The target is a RidA family protein from an unclassified Arthrobacter.

Target sequence: MQPRGPYSSAIHAGNVIYLSGQGGLDSAGQVVTGGIAAETTQTLANIEANLKACGAGLGDLVNATCFLTDIGDLDAFNSAWRDYFGEVRSPARTTVAVASLPFGLNLEISCQAALEQP

Starting minibinder sequence: ENLQLVVKGDKIEVRDSNGKVIKSRDLSEKQLKKLRDFAKENPILKQKSDVSFATLYGNVLIALLRLKDGTRIRLVFDFDDDDVDIKIYVYKP

Nothing here is measured in the laboratory: all structures and outcomes are computational predictions.

Q: Trial 1 makes the substitution V60W in the starting binder, which serves as the baseline. What happens?

A: V60W is predicted to be very damaging. The binder's V60, on strand 5, rests against A49 in a target helix, and with tryptophan there the calculation cannot place the binder reliably. A valine facing an alanine suggests a close approach, with too little room for an indole ring. V60 stays.

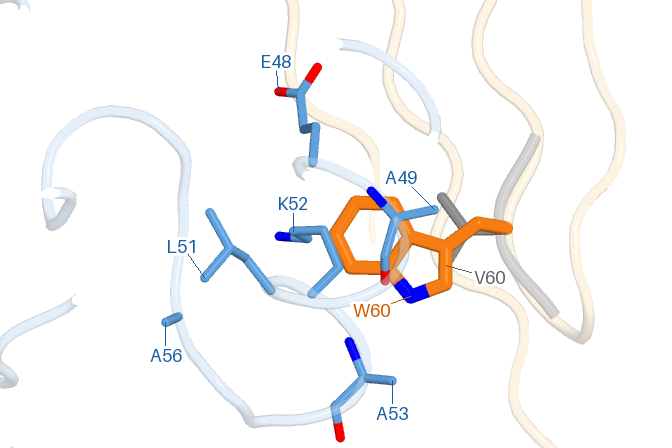
V60W is overlaid on the baseline pose, with the old side chain in gray, the new one in orange and target residues, including E48, A49 and K52, in blue. Dashes in these pictures mark polar contacts in a single prediction; some don't hold up in repeat predictions, and the text doesn't count them.

Q: How does R72Y fare in trial 2?

A: It ranks far lower than the baseline. On binder strand 6, R72 lies against target D83 and hydrogen-bonds to its backbone, whereas the tyrosine variant has no convincing bound arrangement. Losing a flexible, positively charged side chain beside an aspartate is a plausible cause. The arginine is kept.

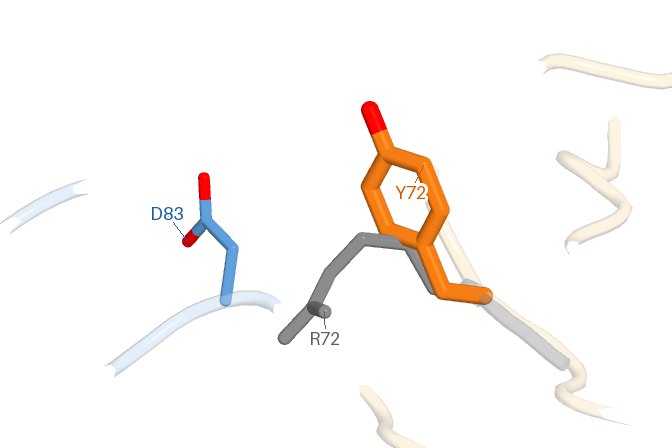
R72Y is superimposed on the baseline pose beside target D83.

Q: What does L56H do in trial 3?

A: The calculation strongly disfavors L56H, and it is dropped. The binder's L56, on strand 4, only grazes target S27, yet histidine leaves the binding position uncertain. So faint a contact does not explain the result, though the leucine may matter to the binder's own fold.

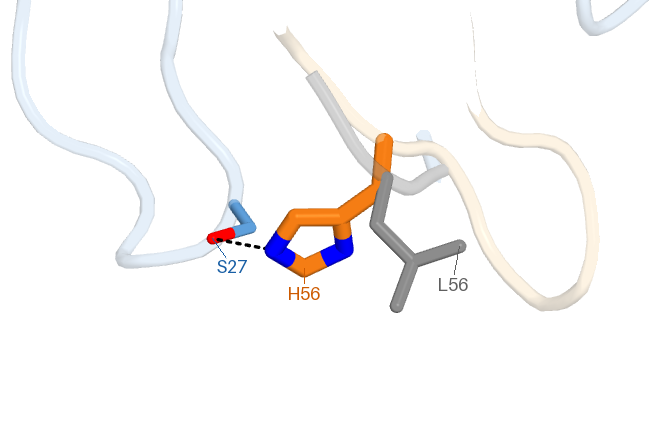
L56H is shown with target S27.

Q: Trial 4 introduces F53T/K87E. How does the pair compare with the baseline?

A: It is predicted to bind worse and is not adopted. F53, on binder strand 4, covers T41, Q42 and A45 of a target helix, while K87, on strand 7, just reaches target K52. The variant yields no dependable model of the complex. Threonine would cover much less of the helix than a phenyl ring does, but this trial cannot separate the two substitutions.

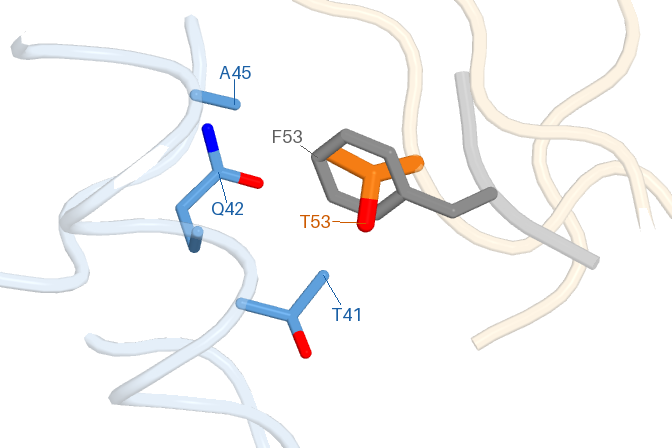
F53T is shown with target T41, Q42 and A45.

Q: And what about F53Y alone, in trial 5?

A: F53Y ranks far lower, so phenylalanine remains. Tyrosine adds only a hydroxyl to the ring that sits on target T41, Q42 and A45, yet the binder no longer docks convincingly. This patch may require a nonpolar ring of just the right size, offering neither space nor a partner for an extra polar group.

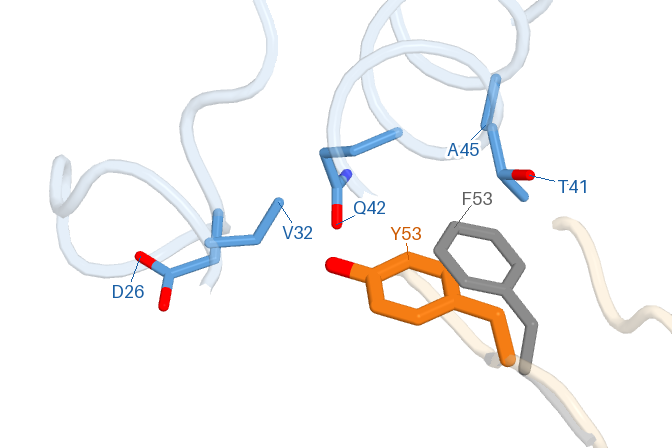
F53Y is overlaid on the baseline pose among target D26, V32, T41, Q42 and A45.

Q: What follows from Y57M in trial 6?

A: Y57M is predicted to be advantageous, and the variant becomes the baseline. Y57, on binder strand 4, contacts target M1, N46 and A49. Methionine keeps M1 and A49 and trades N46 for S27, in a target loop. Its slender, flexible side chain may fit between helix and loops more easily than a rigid ring.

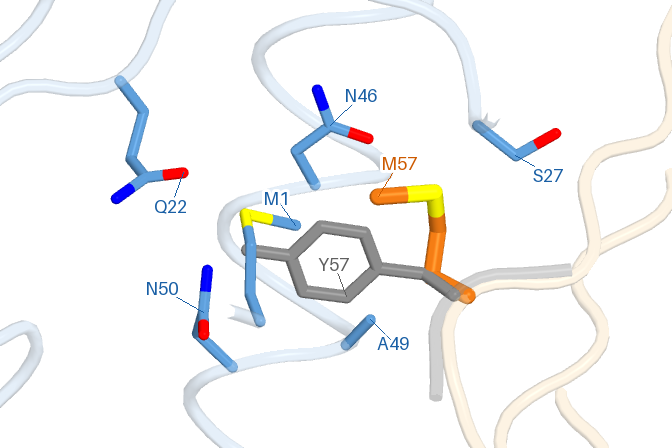
Y57M is shown with target residues including M1, S27, N46 and A49.

Q: Trial 7 adds F53W/Y91R to the baseline carrying M57. What is the result?

A: The pair is heavily disfavored by the calculation, and neither substitution is kept. In the baseline, binder F53 lies over target T41, Q42 and A45. Binder Y91, on strand 7, hydrogen-bonds to the backbone of target Y84 and touches F85 and G86. The variant's contacts cannot be assigned reliably. Tryptophan may be too bulky for the helix patch, although the arginine could also contribute.

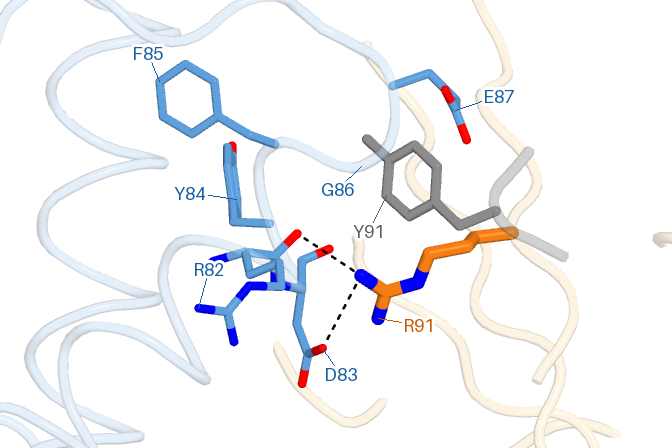
Y91R is shown beside the target stretch from R82 to E87.

Q: How does trial 8, K23E/F53H, turn out?

A: This variant is predicted to bind much worse, leaving the baseline unchanged. It replaces both the lysine on binder strand 3 that hydrogen-bonds to target S27 and the phenyl ring on target T41, Q42 and A45, and no clear binding mode emerges. Histidine is smaller and more polar than phenylalanine, so the result fits a need for F53, but the share due to K23E is unknown.

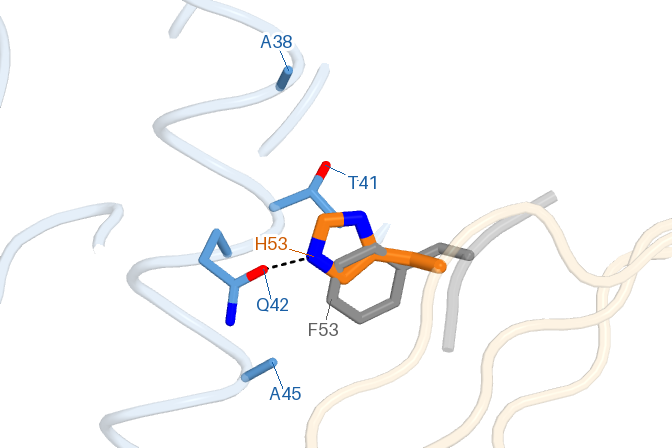
F53H is shown with target A38, T41, Q42 and A45.

Q: What is the effect of L64Q/R74I/D78K in trial 9?

A: The combination is predicted to be severely damaging and is set aside. Binder L64, on strand 5, and R74, on strand 6, both lean on target Y84. R74 also hydrogen-bonds to that residue's backbone and forms a salt bridge with target E48, while binder D78 meets target K52.

The variant cannot be positioned with confidence. Each substitution has a possible cost: glutamine makes a nonpolar contact polar, isoleucine cannot form a salt bridge, and lysine brings positive charge toward another lysine.

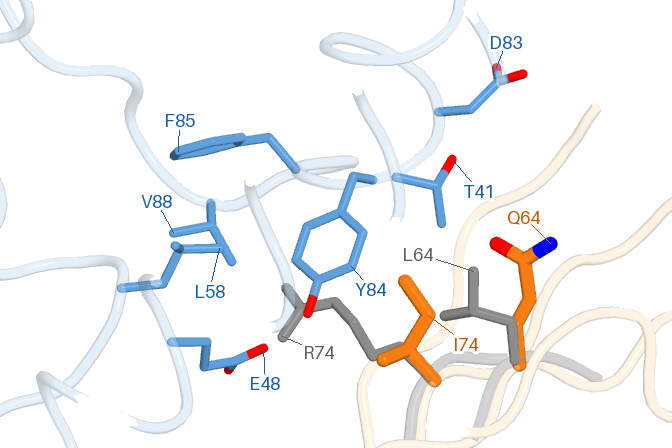
R74I and L64Q are overlaid on the baseline pose near target residues including T41, E48 and Y84.

Q: Trial 10 makes the single substitution R74E. Where does it rank?

A: It ranks far lower, and R74 is retained. Glutamate can reproduce neither the arginine's salt bridge to target E48 nor its hydrogen bond to the backbone of target Y84, and the modelled complex becomes unreliable. Repulsion between the new glutamate and E48 probably adds to those losses.

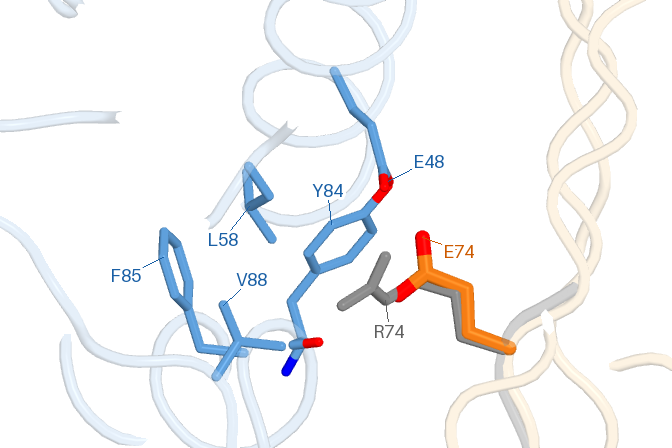
R74E is superimposed on the baseline pose with target E48, L58, Y84, F85 and V88.

Q: What does the calculation make of L56I in trial 11?

A: L56I is predicted to be tolerated, ranking about level with the baseline, which keeps its leucine. Both side chains only brush target S27. Together with the histidine result, this suggests that binder position 56 suits an aliphatic residue, for reasons that may lie outside the interface.

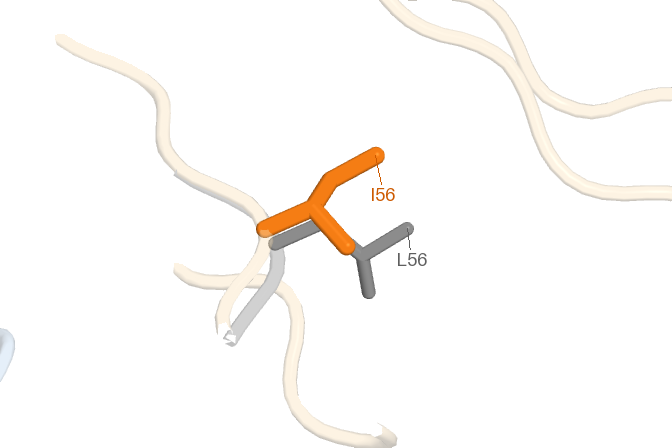
L56I is shown with no target residue near enough to be drawn.

Q: How does the binder respond to M57L/V60A in trial 12?

A: It is predicted to bind far worse, so both substitutions are discarded. Binder M57 touches target M1, S27 and A49, and binder V60 also rests on A49. With both replaced, the binder's placement is unresolved. A shorter, branched leucine and a smaller alanine might leave A49 poorly covered, though either could account for most of the loss.

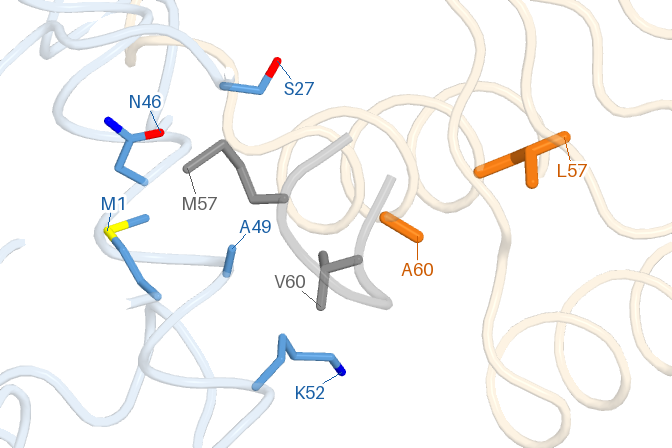
M57L/V60A is overlaid on the baseline pose with target M1, S27, N46, A49 and K52.

Q: Trial 13 combines K23I/Y91K. What happens?

A: The calculation strongly favors this pair, which is carried into the baseline. Binder I23 gives up the lysine's hydrogen bond to target S27 and has no consistent contact with the target. Binder K91 still touches target G86, but lacks the tyrosine's contact with F85 and its hydrogen bond to the Y84 backbone. Elsewhere, binder M57 gains a contact with target N46.

These changes are mostly losses and do not readily explain so large a gain. Neither substitution can be credited alone.

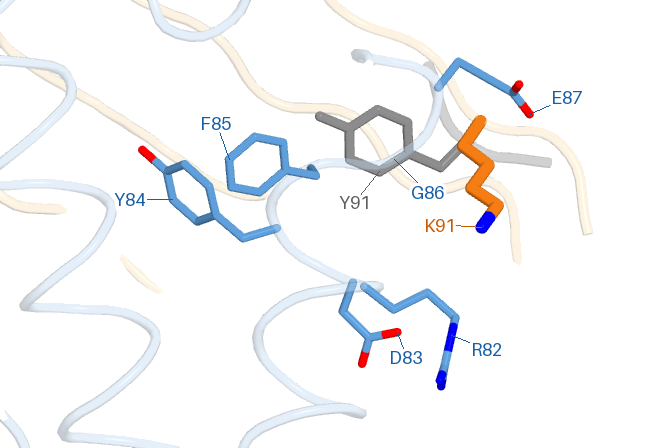
Y91K is shown with target residues including Y84, F85, G86 and E87.

Q: What comes of L56T/M57Y/K91Y in trial 14?

A: The variant ranks lower and is not taken forward. Binder T56 grazes target S27 as leucine does. M57, which in this baseline contacts target D26, S27 and N46, gives way to a tyrosine that lies against A49 and N50 and hydrogen-bonds to N50. Binder Y91 keeps the contact with target G86 and restores the bond to the Y84 backbone, while binder V76 loses contact with target E48. Added hydrogen bonds evidently do not guarantee a better prediction, though the cause of the drop is not isolated.

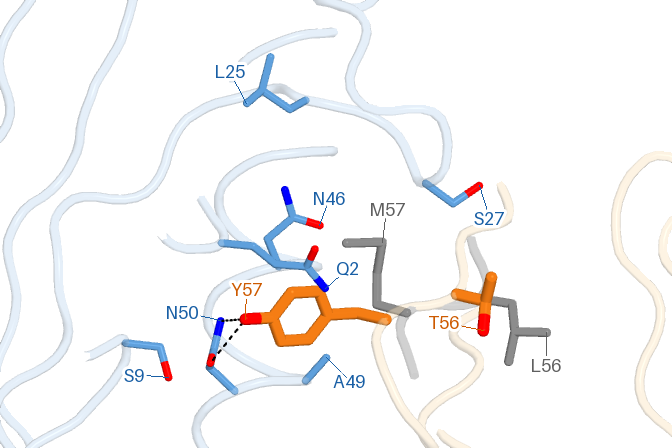
M57Y and L56T are shown with target residues including S27, N46, A49 and N50.

Q: How does R72K/R74L perform in trial 15?

A: It is predicted to be highly damaging, and both arginines stay. In this baseline, binder R72 forms a salt bridge with target D83, while R74 pairs with target E48 and engages Y84. No trustworthy complex is obtained for the variant. Lysine preserves the charge at 72, but leucine cannot make the polar contacts at 74. That loss is a likely contributor, in line with the other replacements of R74.

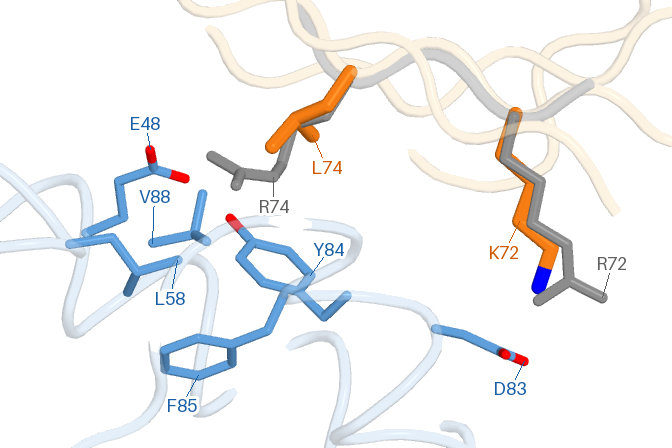
R72K/R74L is overlaid on the baseline pose near target residues including E48, D83 and Y84.

Q: Trial 16 makes M57Y/R66Q. What is the outcome?

A: The pair ranks much lower, and the baseline holds. Binder Y57 contacts target M1, N46, A49 and N50, with a hydrogen bond to N50, but lacks the methionine's contacts with the loop residues D26 and S27. Binder V76 again loses target E48. Neither arginine nor glutamine at 66, on binder strand 5, touches the target consistently. The result agrees with the preference for methionine in trial 6, although R66Q may have an indirect cost.

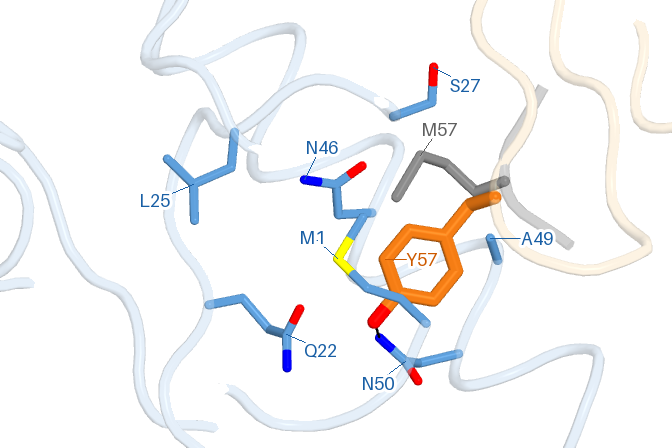
M57Y is shown with target residues including M1, S27, N46, A49 and N50.

Q: What does I22V/D78V/K87E do in trial 17?

A: It is predicted to bind better and becomes the baseline. Binder D78 and K87 only skim target K52, whereas V78 sits against it and E87 forms a salt bridge with it. In exchange, binder D85 loses its own salt bridge to K52, binder V76 loses target E48, and E87 comes near the like charge of E48. Binder position 22 has no lasting target contact before or after.

Giving K52 a nonpolar neighbor for its carbon chain and an acid for its tip may outweigh those costs, but the individual contributions remain unknown.

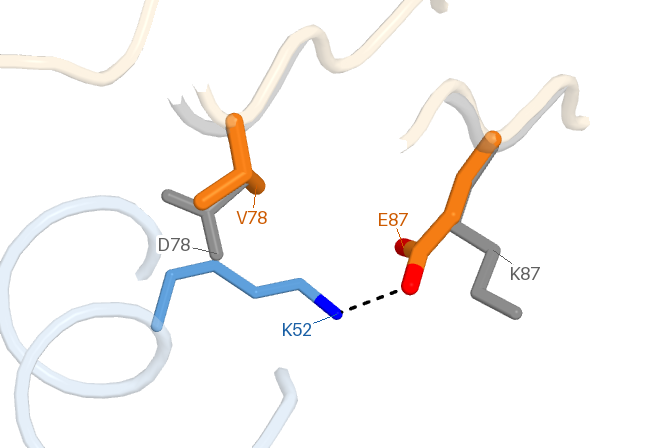
K87E and D78V are shown with target K52.

Q: Which design ranks highest overall?

A: The design from trial 17 does. It carries I22V/K23I/Y57M/D78V/K87E/Y91K, ranks far higher than the starting binder and has a confidently predicted interface.

Its sequence is: ENLQLVVKGDKIEVRDSNGKVVISRDLSEKQLKKLRDFAKENPILKQKSDVSFATLMGNVLIALLRLKDGTRIRLVFVFDDDDVDIEIYVKKP

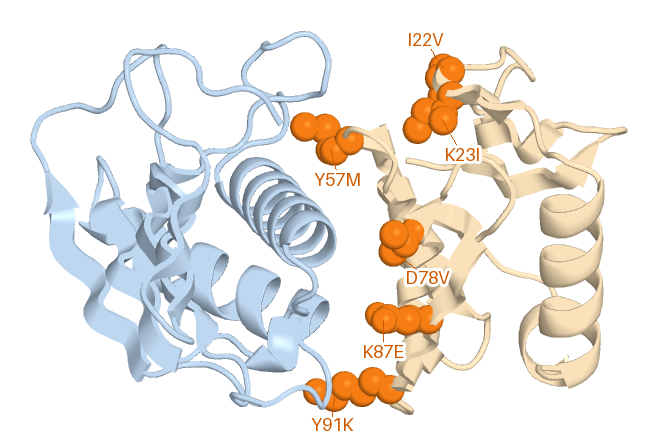
The whole final complex is shown with the target in pale blue, the binder in pale orange and the side chains that differ from the start as orange spheres.

Q: What does this target want from a binder?

A: The predictions favor closely fitted, mostly nonpolar side chains along the target helix spanning T41 to K52. Binder F53 covers T41, Q42 and A45, V60 sits over A49, and a flexible M57 reaches from that helix to the target's M1 and S27. Binder T55, which hydrogen-bonds to target Q42, and I62, on A45 and E48, complete this face but are never varied.

Beside these, the calculation favors arginines at binder positions 72 and 74, paired with target D83 and E48, with R74 and L64 also lying on target Y84 and binder Y89 on target V88. V78 and E87 around target K52 are favored as part of a group with V22, and I23 and K91 are favored together. Position 56 accepts leucine or isoleucine.

In the binder, the predictions argue against tryptophan at 60, histidine at 56, tyrosine at 57 or 72, and glutamate at 74. Every variant that replaces F53 or R74 ranks lower, even when the change is a single added hydroxyl.